A binder at this site on segregation and condensation protein B faces a mixed chemical problem: hydrophobic side chains lie among charged groups and exposed loop backbone, and covering the former risks stripping water from the latter.

The target sequence is: MEKHEIEAMLEAVLFAHGDPVGADRLAAALELPESLVADALAALQKKYAAPGSGLTLLQLGGHWQLATKNEYGPWVRRALETRRAAPLSNAALETLTVIAYNQPVSRAFIEQVRGVDSSSSVSGLLEKGLIEEAGRLDLPGRPVSFRTTDHFLRVFGLSSLDDLPPIHGPIHGEEEAGKEGEP

The starting binder, a 126-residue nanobody, is: QVQLVESGGGLVQAGGSLRLSCAASGRYFVLLTMGWFRQAPGKEREIVGAIRASKDNIYYADSVRGRVTISRDYAQNTVYLQMNSLKPEDTAVYYCAAAVGFNGDWADLEDEIDYWGQGTQVTVSS

The predicted pose of the binder on its target:
Amino acid sequence: MEKHEIEAMLEAVLFAHGDPVGADRLAAALELPESLVADALAALQKKYAAPGSGLTLLQLGGHWQLATKNEYGPWVRRALETRRAAPLSNAALETLTVIAYNQPVSRAFIEQVRGVDSSSSVSGLLEKGLIEEAGRLDLPGRPVSFRTTDHFLRVFGLSSLDDLPPIHGPIHGEEEAGKEGEP
Amino acid sequence: QVQLVESGGGLVQAGGSLRLSCAASGRYFVLLTMGWFRQAPGKEREIVGAIRASKDNIYYADSVRGRVTISRDYAQNTVYLQMNSLKPEDTAVYYCAAAVGFNGDWADLEDEIDYWGQGTQVTVSS
Repeated sequence: MEKHEIEAMLEAVLFAHGDPVGADRLAAALELPESLVADALAALQKKYAAPGSGLTLLQLGGHWQLATKNEYGPWVRRALETRRAAPLSNAALETLTVIAYNQPVSRAFIEQVRGVDSSSSVSGLLEKGLIEEAGRLDLPGRPVSFRTTDHFLRVFGLSSLDDLPPIHGPIHGEEEAGKEGEP
Repeated sequence: QVQLVESGGGLVQAGGSLRLSCAASGRYFVLLTMGWFRQAPGKEREIVGAIRASKDNIYYADSVRGRVTISRDYAQNTVYLQMNSLKPEDTAVYYCAAAVGFNGDWADLEDEIDYWGQGTQVTVSS
């Protein structure tokens, strides 16, 4: 199968799917090795980065999404009659930051770090698709944990969680305070 | 509420240097895109530069490129604007600004700002 045919099939699948799609799922769908699909995705991304396209191919961790270029956002929003969503509340932003840097974490952990009830902010972040349930922790009571989503990466302009800047102090839990040299 | 407090403004002679600071309240400073804007008398407000949450994602306006540096101190929740080789045309009120989750073209940043500081005056004498 020729390189251009692989790129065309990836483009079609990404367009039809609309949401972020794992590279492993793309490889399975095309019945191709993941390494070959990864190379084709990088090539396709470079193609869209060139001038003359209104589209871009985003990498969001191990997932990929075809999207409109940010520079055309005002025209897209106007055409779709959408408005920029209201900013997150301070509580929601604080909760999101705690999750982003400590994930996977339970609501109890979030409340411990924040010092206040966080059920409302967790629910709001879930509704906005910025966080998701990440299974249960191996602790008494087997509490549900939370992690950030691909949507979080997109909203904050990150390619992966490794792009988050290093921090220290009260965003981390107590065992993270004075943390072992992590920048 | 996010509060942004600028400091470090003042009077400086042409060719001099000045360092502006913007302290942000809250534990989520790390997720903010932070920007510096300025407004000279009789002119429209313009971007000076900005830094996204992702490290090394920094923008400088052409009018100041090579003369300014933006940096962040995550421990103190502070963004700095170091200005060198100042000119009388740099005289303006300088505003710190922040956007939550900005991932757009820098030309659109001003329209996406969620929080503005009160501003600090910078005056460059000839």

Numbering is sequential along each chain, without an antibody scheme, and every change is to the binder. All structures and effects on binding are computed estimates, untested by experiment.

The first step combines Y28F, S54N, D56N and N103G. Y28 in CDR1 hydrogen-bonds to target N90 and lies against L93 and E94, while N103 in CDR3 bonds to target N70 and the R154 backbone. Predicted binding is weaker. The bonds to N90 and R154 disappear, and either loss could be responsible.

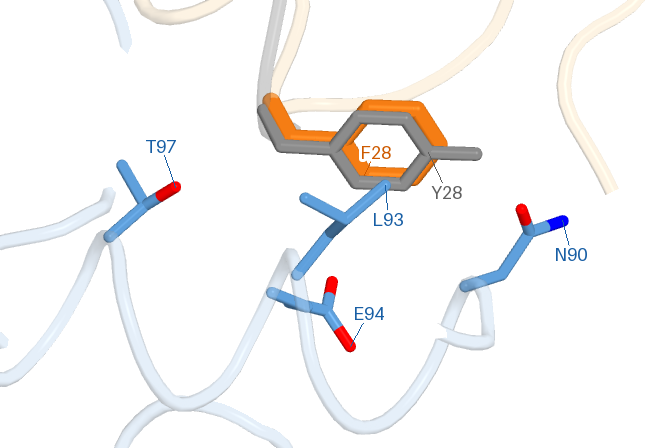
Y28F beside target N90, L93 and E94, with the old side chain gray, the new one orange and target residues blue. Each close-up shows one of several predicted models, with close polar atoms joined by dashes; the description keeps to bonds found in a majority of the models.

Next come L31R, G104S, E112P and Y115L. L31 in CDR1 sits among target L96, T97, F152 and F156, and E112 in CDR3 forms salt bridges with target R77 and R84. The variant is far less likely to bind, by the model. It cannot be placed reliably; charge in a hydrophobic pocket and the removed carboxylate are both plausible causes.

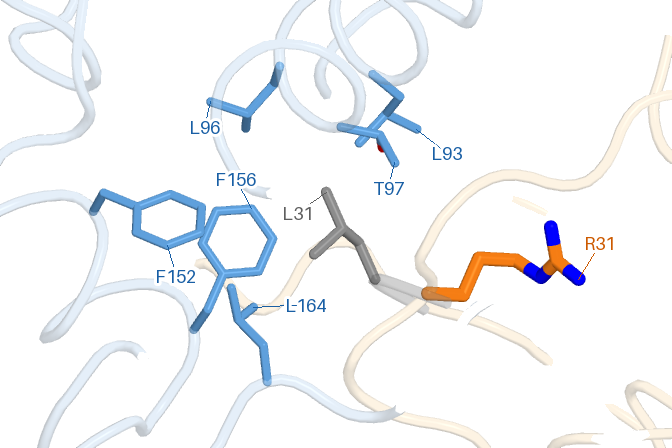
L31R with target L96, T97, F152 and F156.

R27W and L31N replace the same leucine and a CDR1 arginine that pairs with target E94. Together they are predicted to be severely damaging. No dependable binding geometry emerges, though asparagine probably suits the nonpolar pocket poorly.

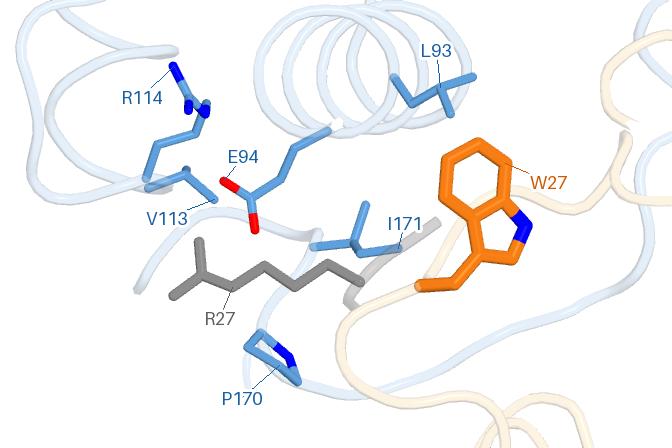
R27W, laid onto the earlier pose, near target E94, V113 and I171.

A53V in CDR2 and D108E in CDR3 alter residues that only graze the target, at P165 and around P74 respectively. Predicted binding is essentially unchanged. Neither new side chain engages firmly, and the starting design remains the running best.

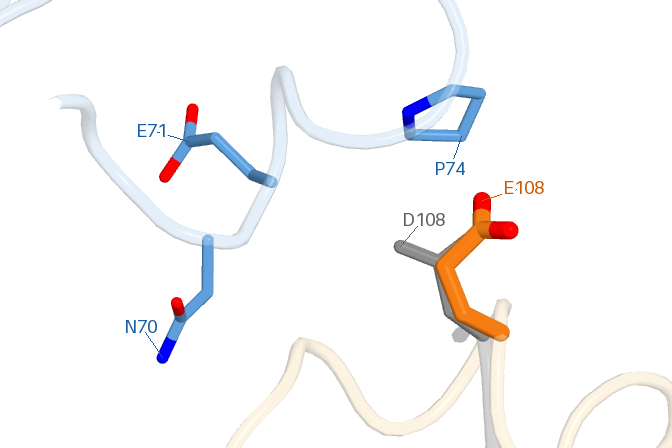
D108E near target N70, E71 and P74.

L31M and A53G exchange the pocket leucine and the alanine near target P165. The result is a poorer predicted binder. M31 trades target L96 for L164, and binder Y28 loses its hydrogen bond; flexible methionine may fit less snugly than branched leucine.

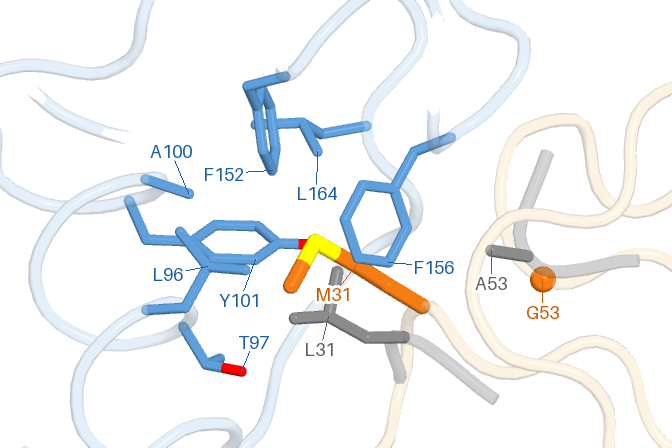
L31M and A53G with target L96, F152, F156 and L164.

The following step joins S54N, D105S and D108E, where only D105 has a firm contact, with target E71. The set is predicted to be tolerated, without benefit, and is not kept. E108 gains a salt bridge to target R77, perhaps too exposed to water to add much.

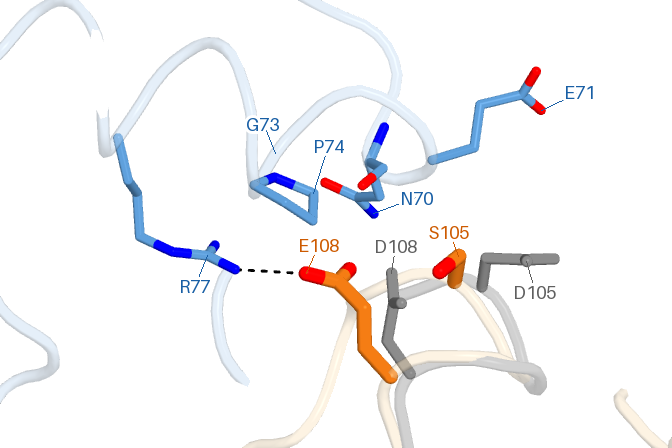
D108E and D105S beside target E71, P74 and R77.

L31W, K55H and G101Y put rings at the pocket leucine and at two positions that skim target D163 and V155/F156, respectively. The model makes this design less likely to bind. W31 reaches more of the pocket and binder Y101 meets target L88, V155 and F156, but binder N103 loses its bond to R154. The added bulk may displace useful neighboring contacts.

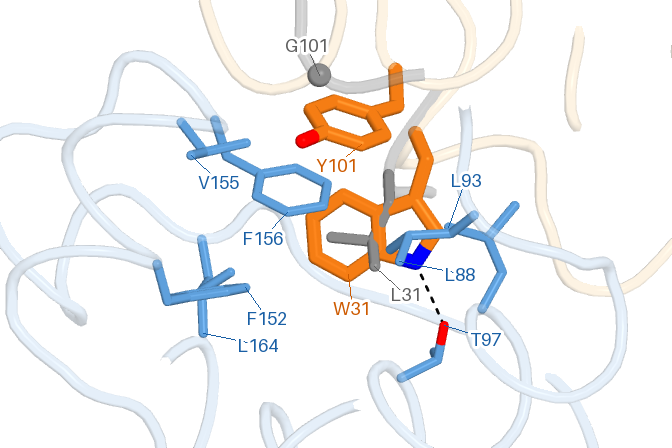
L31W and G101Y among target L88, T97, F152 and F156.

Y28R, S54Y and D114S affect the tyrosine on target N90 and L93, a peripheral serine, and a CDR3 aspartate paired with target R84. Predicted binding is much weaker. The complex is too uncertain for contacts to explain this, although losing the ring at 28 may contribute.

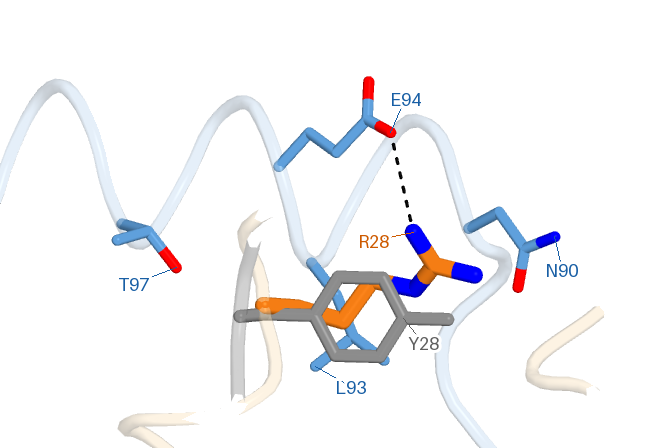
Y28R with target N90, L93 and E94.

R52A, A53P, D105S and D114Y follow. The two CDR2 residues have little or no target contact, D105 touches target E71, and D114 meets target R84 and P87. This combination is predicted to be advantageous and becomes the running best. Y114 rests on P87 without the salt bridge, while binder F102 and Y115 gain hydrogen bonds to the target V155 backbone and N90. Aromatic packing against proline or a stiffer CDR2 may help, but neither is isolated.

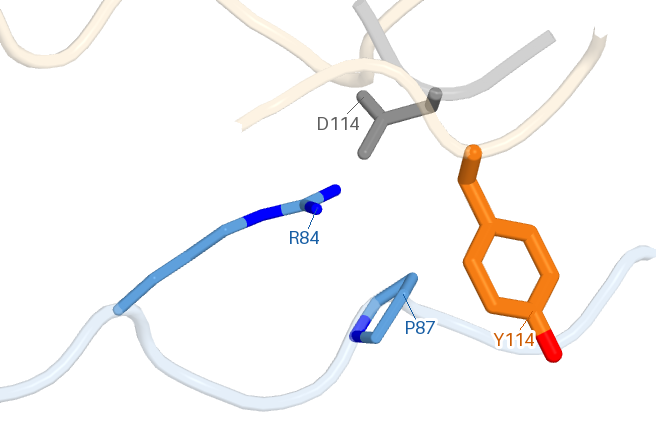
D114Y beside target R84 and P87.

On this background, L31M and Y114M replace the pocket leucine and the new ring on target P87. Predicted binding weakens. Both methionines keep broadly similar partners, suggesting that shape matters as well as hydrophobicity.

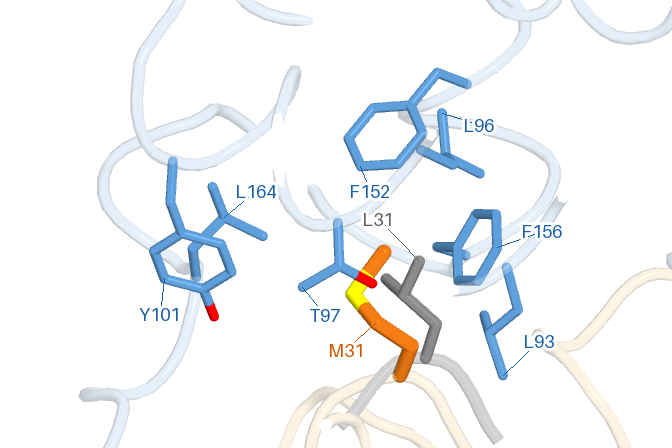
L31M among target L93, T97, F152 and F156.

Y28W, D108V and Y114F change residues on target N90, near P74 and on P87, respectively. The design is about as likely to bind, by the model, and is set aside. W28 still hydrogen-bonds to N90 and F114 still covers P87, so other aromatics appear acceptable. Binder R27 loses its salt bridge to E94 without evident net cost.

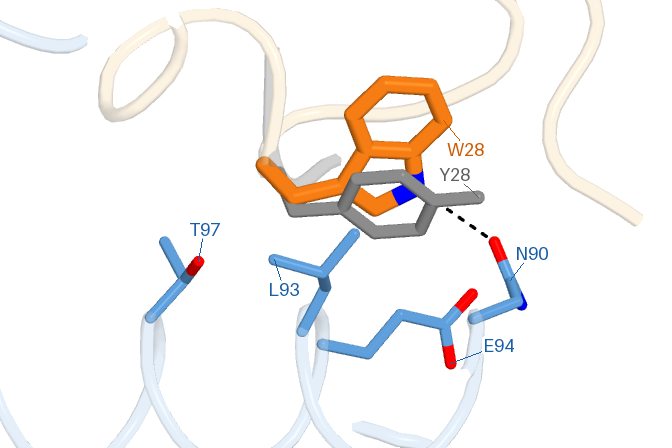
Y28W beside target N90, L93 and E94.

V30P, K55R and D108E come next. V30 in CDR1 lies against target Y101 and P165, whereas the other two make only glancing contact. The variant is a better predicted binder, and all three changes carry forward. P30 meets target P165 and I167, R55 reaches P166, and E108 bridges R77 and R84. Proline may preorganize the loop and glutamate extends the charge's reach, although earlier sets containing D108E bring no gain.

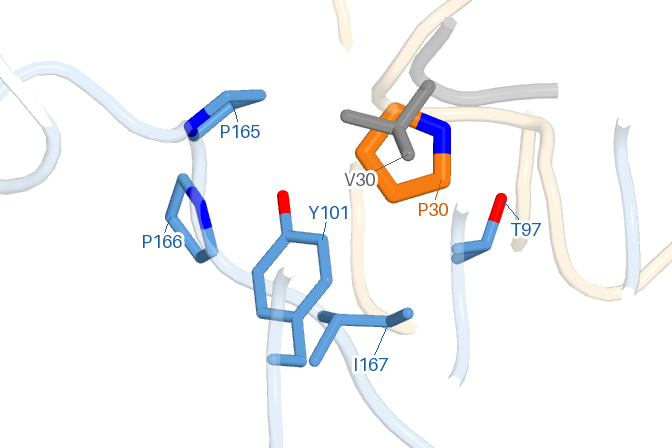
V30P near target Y101, P165 and I167.

R27D, G104D, Y114N and Y115R alter the partners of target E94, P87 and N90, plus a glycine near N70. The set is predicted to be damaging. D27 cannot pair with E94 and N114 largely leaves P87, losses that seem to outweigh a new bond from D104 to N70.

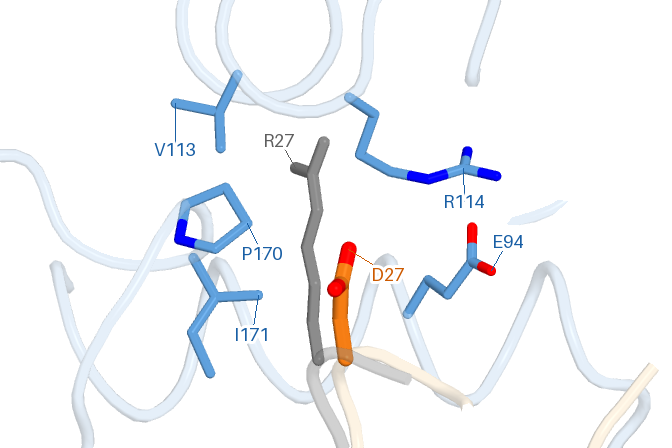
R27D with target E94, V113 and I171.

L31N, V100A and Y115E replace the pocket leucine, a CDR3 valine on target L93 and F156, and the tyrosine bonded to target N90. Predicted binding is far weaker. N31 lies outside the pocket against P165, binder A100 loses F156, and E115 has no stable partner, consistent with a loss of hydrophobic anchoring.

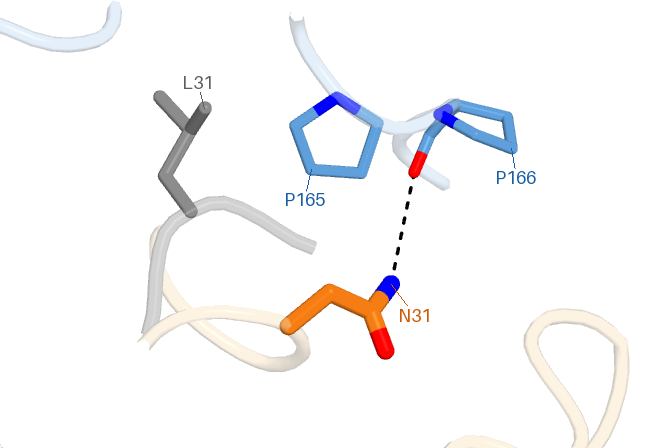
L31N near target P165 and P166, with the old binder laid onto the new pose.

Y28F, S54N and E112D modify the ring on target N90, L93 and E94, the peripheral serine, and a partner of target R84. Predicted binding holds level, and the running best stays. F28 keeps those neighbors and D112 keeps the salt bridge, suggesting that the tyrosine hydroxyl is dispensable here.

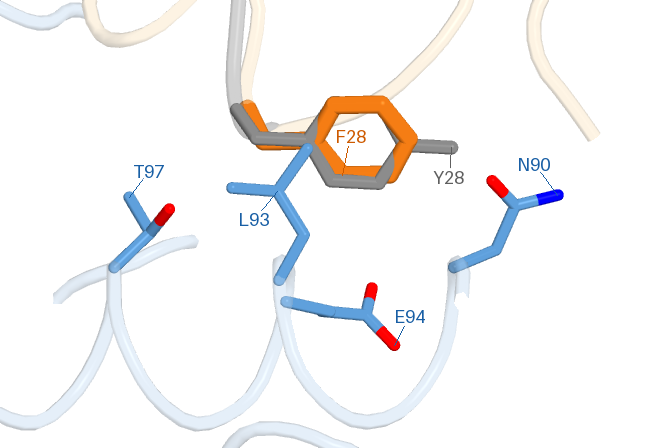
Y28F beside target N90, L93, E94 and T97.

Y28N, L32Y, P53E and N103A change that ring, two lightly contacting residues, and the asparagine whose backbone bonds to target N70. This is a much poorer predicted binder. N28 and Y32 both hydrogen-bond to target N90, but A103 disengages and E53 lies against target F156. Charge beside a nonpolar surface and the missing ring at 28 may add to the cost.

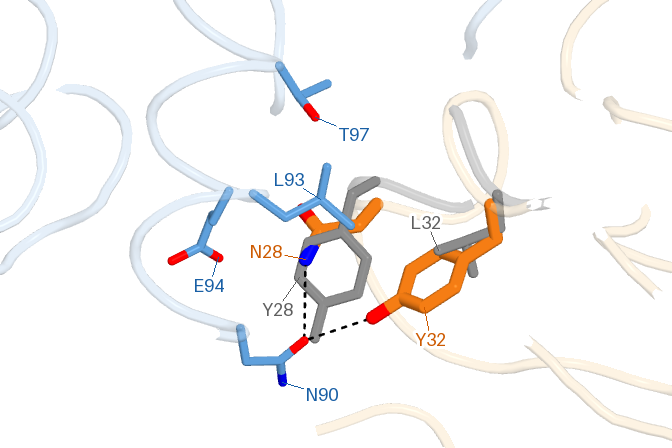
Y28N and L32Y with target N90, L93 and E94.

S54N returns with V100H, replacing the serine near target G157 and the valine on L93 and F156. Predicted binding is stronger, and the pair enters the running best. H100 hydrogen-bonds to the target L88 backbone and contacts N90 and L93, while binder N103 gains bonds to N70 and R154. Histidine is the likelier contributor, since N54 remains marginal and accompanies no gain in earlier steps.

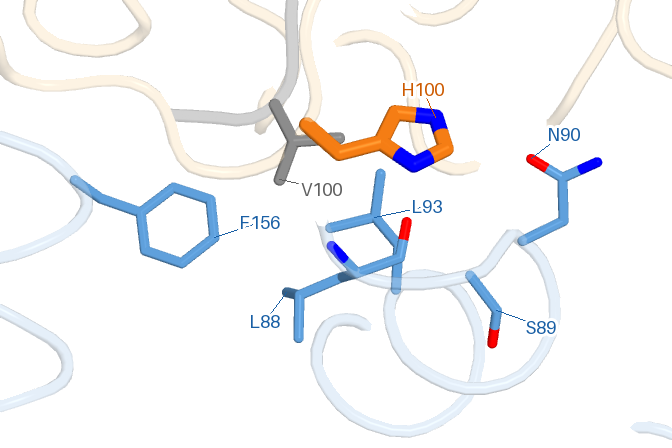
V100H among target L88, N90, L93 and F156.

L31W, N103D, E108M and Y114R replace the pocket leucine and the partners of target N70/R154, R77/R84 and P87. By the model, the variant is far less likely to bind. The binder shifts: W31 makes extensive contacts, but D103 turns to target R77, M108 disengages and binder R114 leaves P87. A fuller pocket apparently cannot compensate for disrupting CDR3.

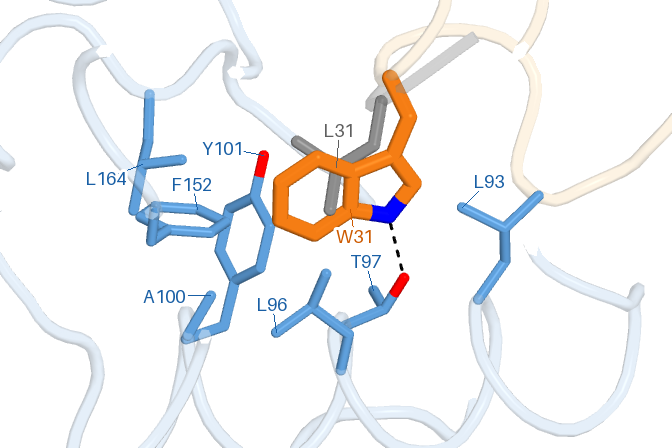
L31W among target L96, T97, Y101 and F152.

The best design overall carries V30P, R52A, A53P, S54N, K55R, V100H, D105S, D108E and D114Y. It has a confidently modeled interface and is a far better predicted binder than the start.

Its sequence is: QVQLVESGGGLVQAGGSLRLSCAASGRYFPLLTMGWFRQAPGKEREIVGAIAPNRDNIYYADSVRGRVTISRDYAQNTVYLQMNSLKPEDTAVYYCAAAHGFNGSWAELEDEIYYWGQGTQVTVSS

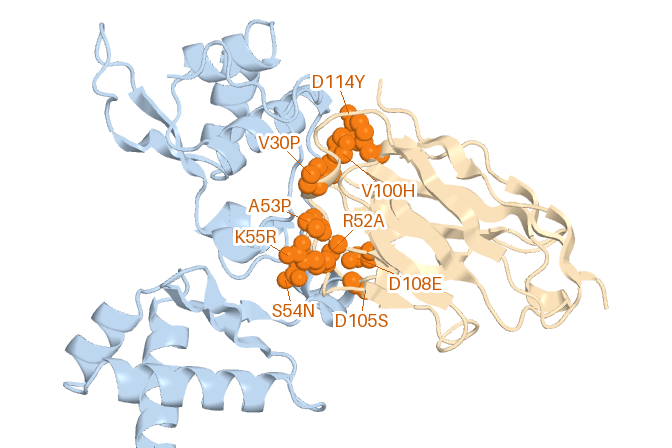
The final complex, with the target pale blue, the binder pale orange and side chains that differ from the start as orange spheres.

The predictions favor an interface carried by CDR1 and CDR3, although each preference is inferred from grouped changes. In CDR1, they favor leucine at 31 against target L93, T97 and F156, an aromatic ring at 28 over N90 and E94, and proline at 30 beside P165 and I167. In CDR3, they favor histidine at 100 and asparagine at 103 for hydrogen bonds to target backbone, acidic residues at 108 and 112 facing target R77 and R84, an aromatic at 114 on P87, and tyrosine at 115 on N90. They argue against polar, bulkier or more flexible residues at 31, nonaromatic replacements at 28 and 114, and extra contacts bought by dismantling the CDR3 network.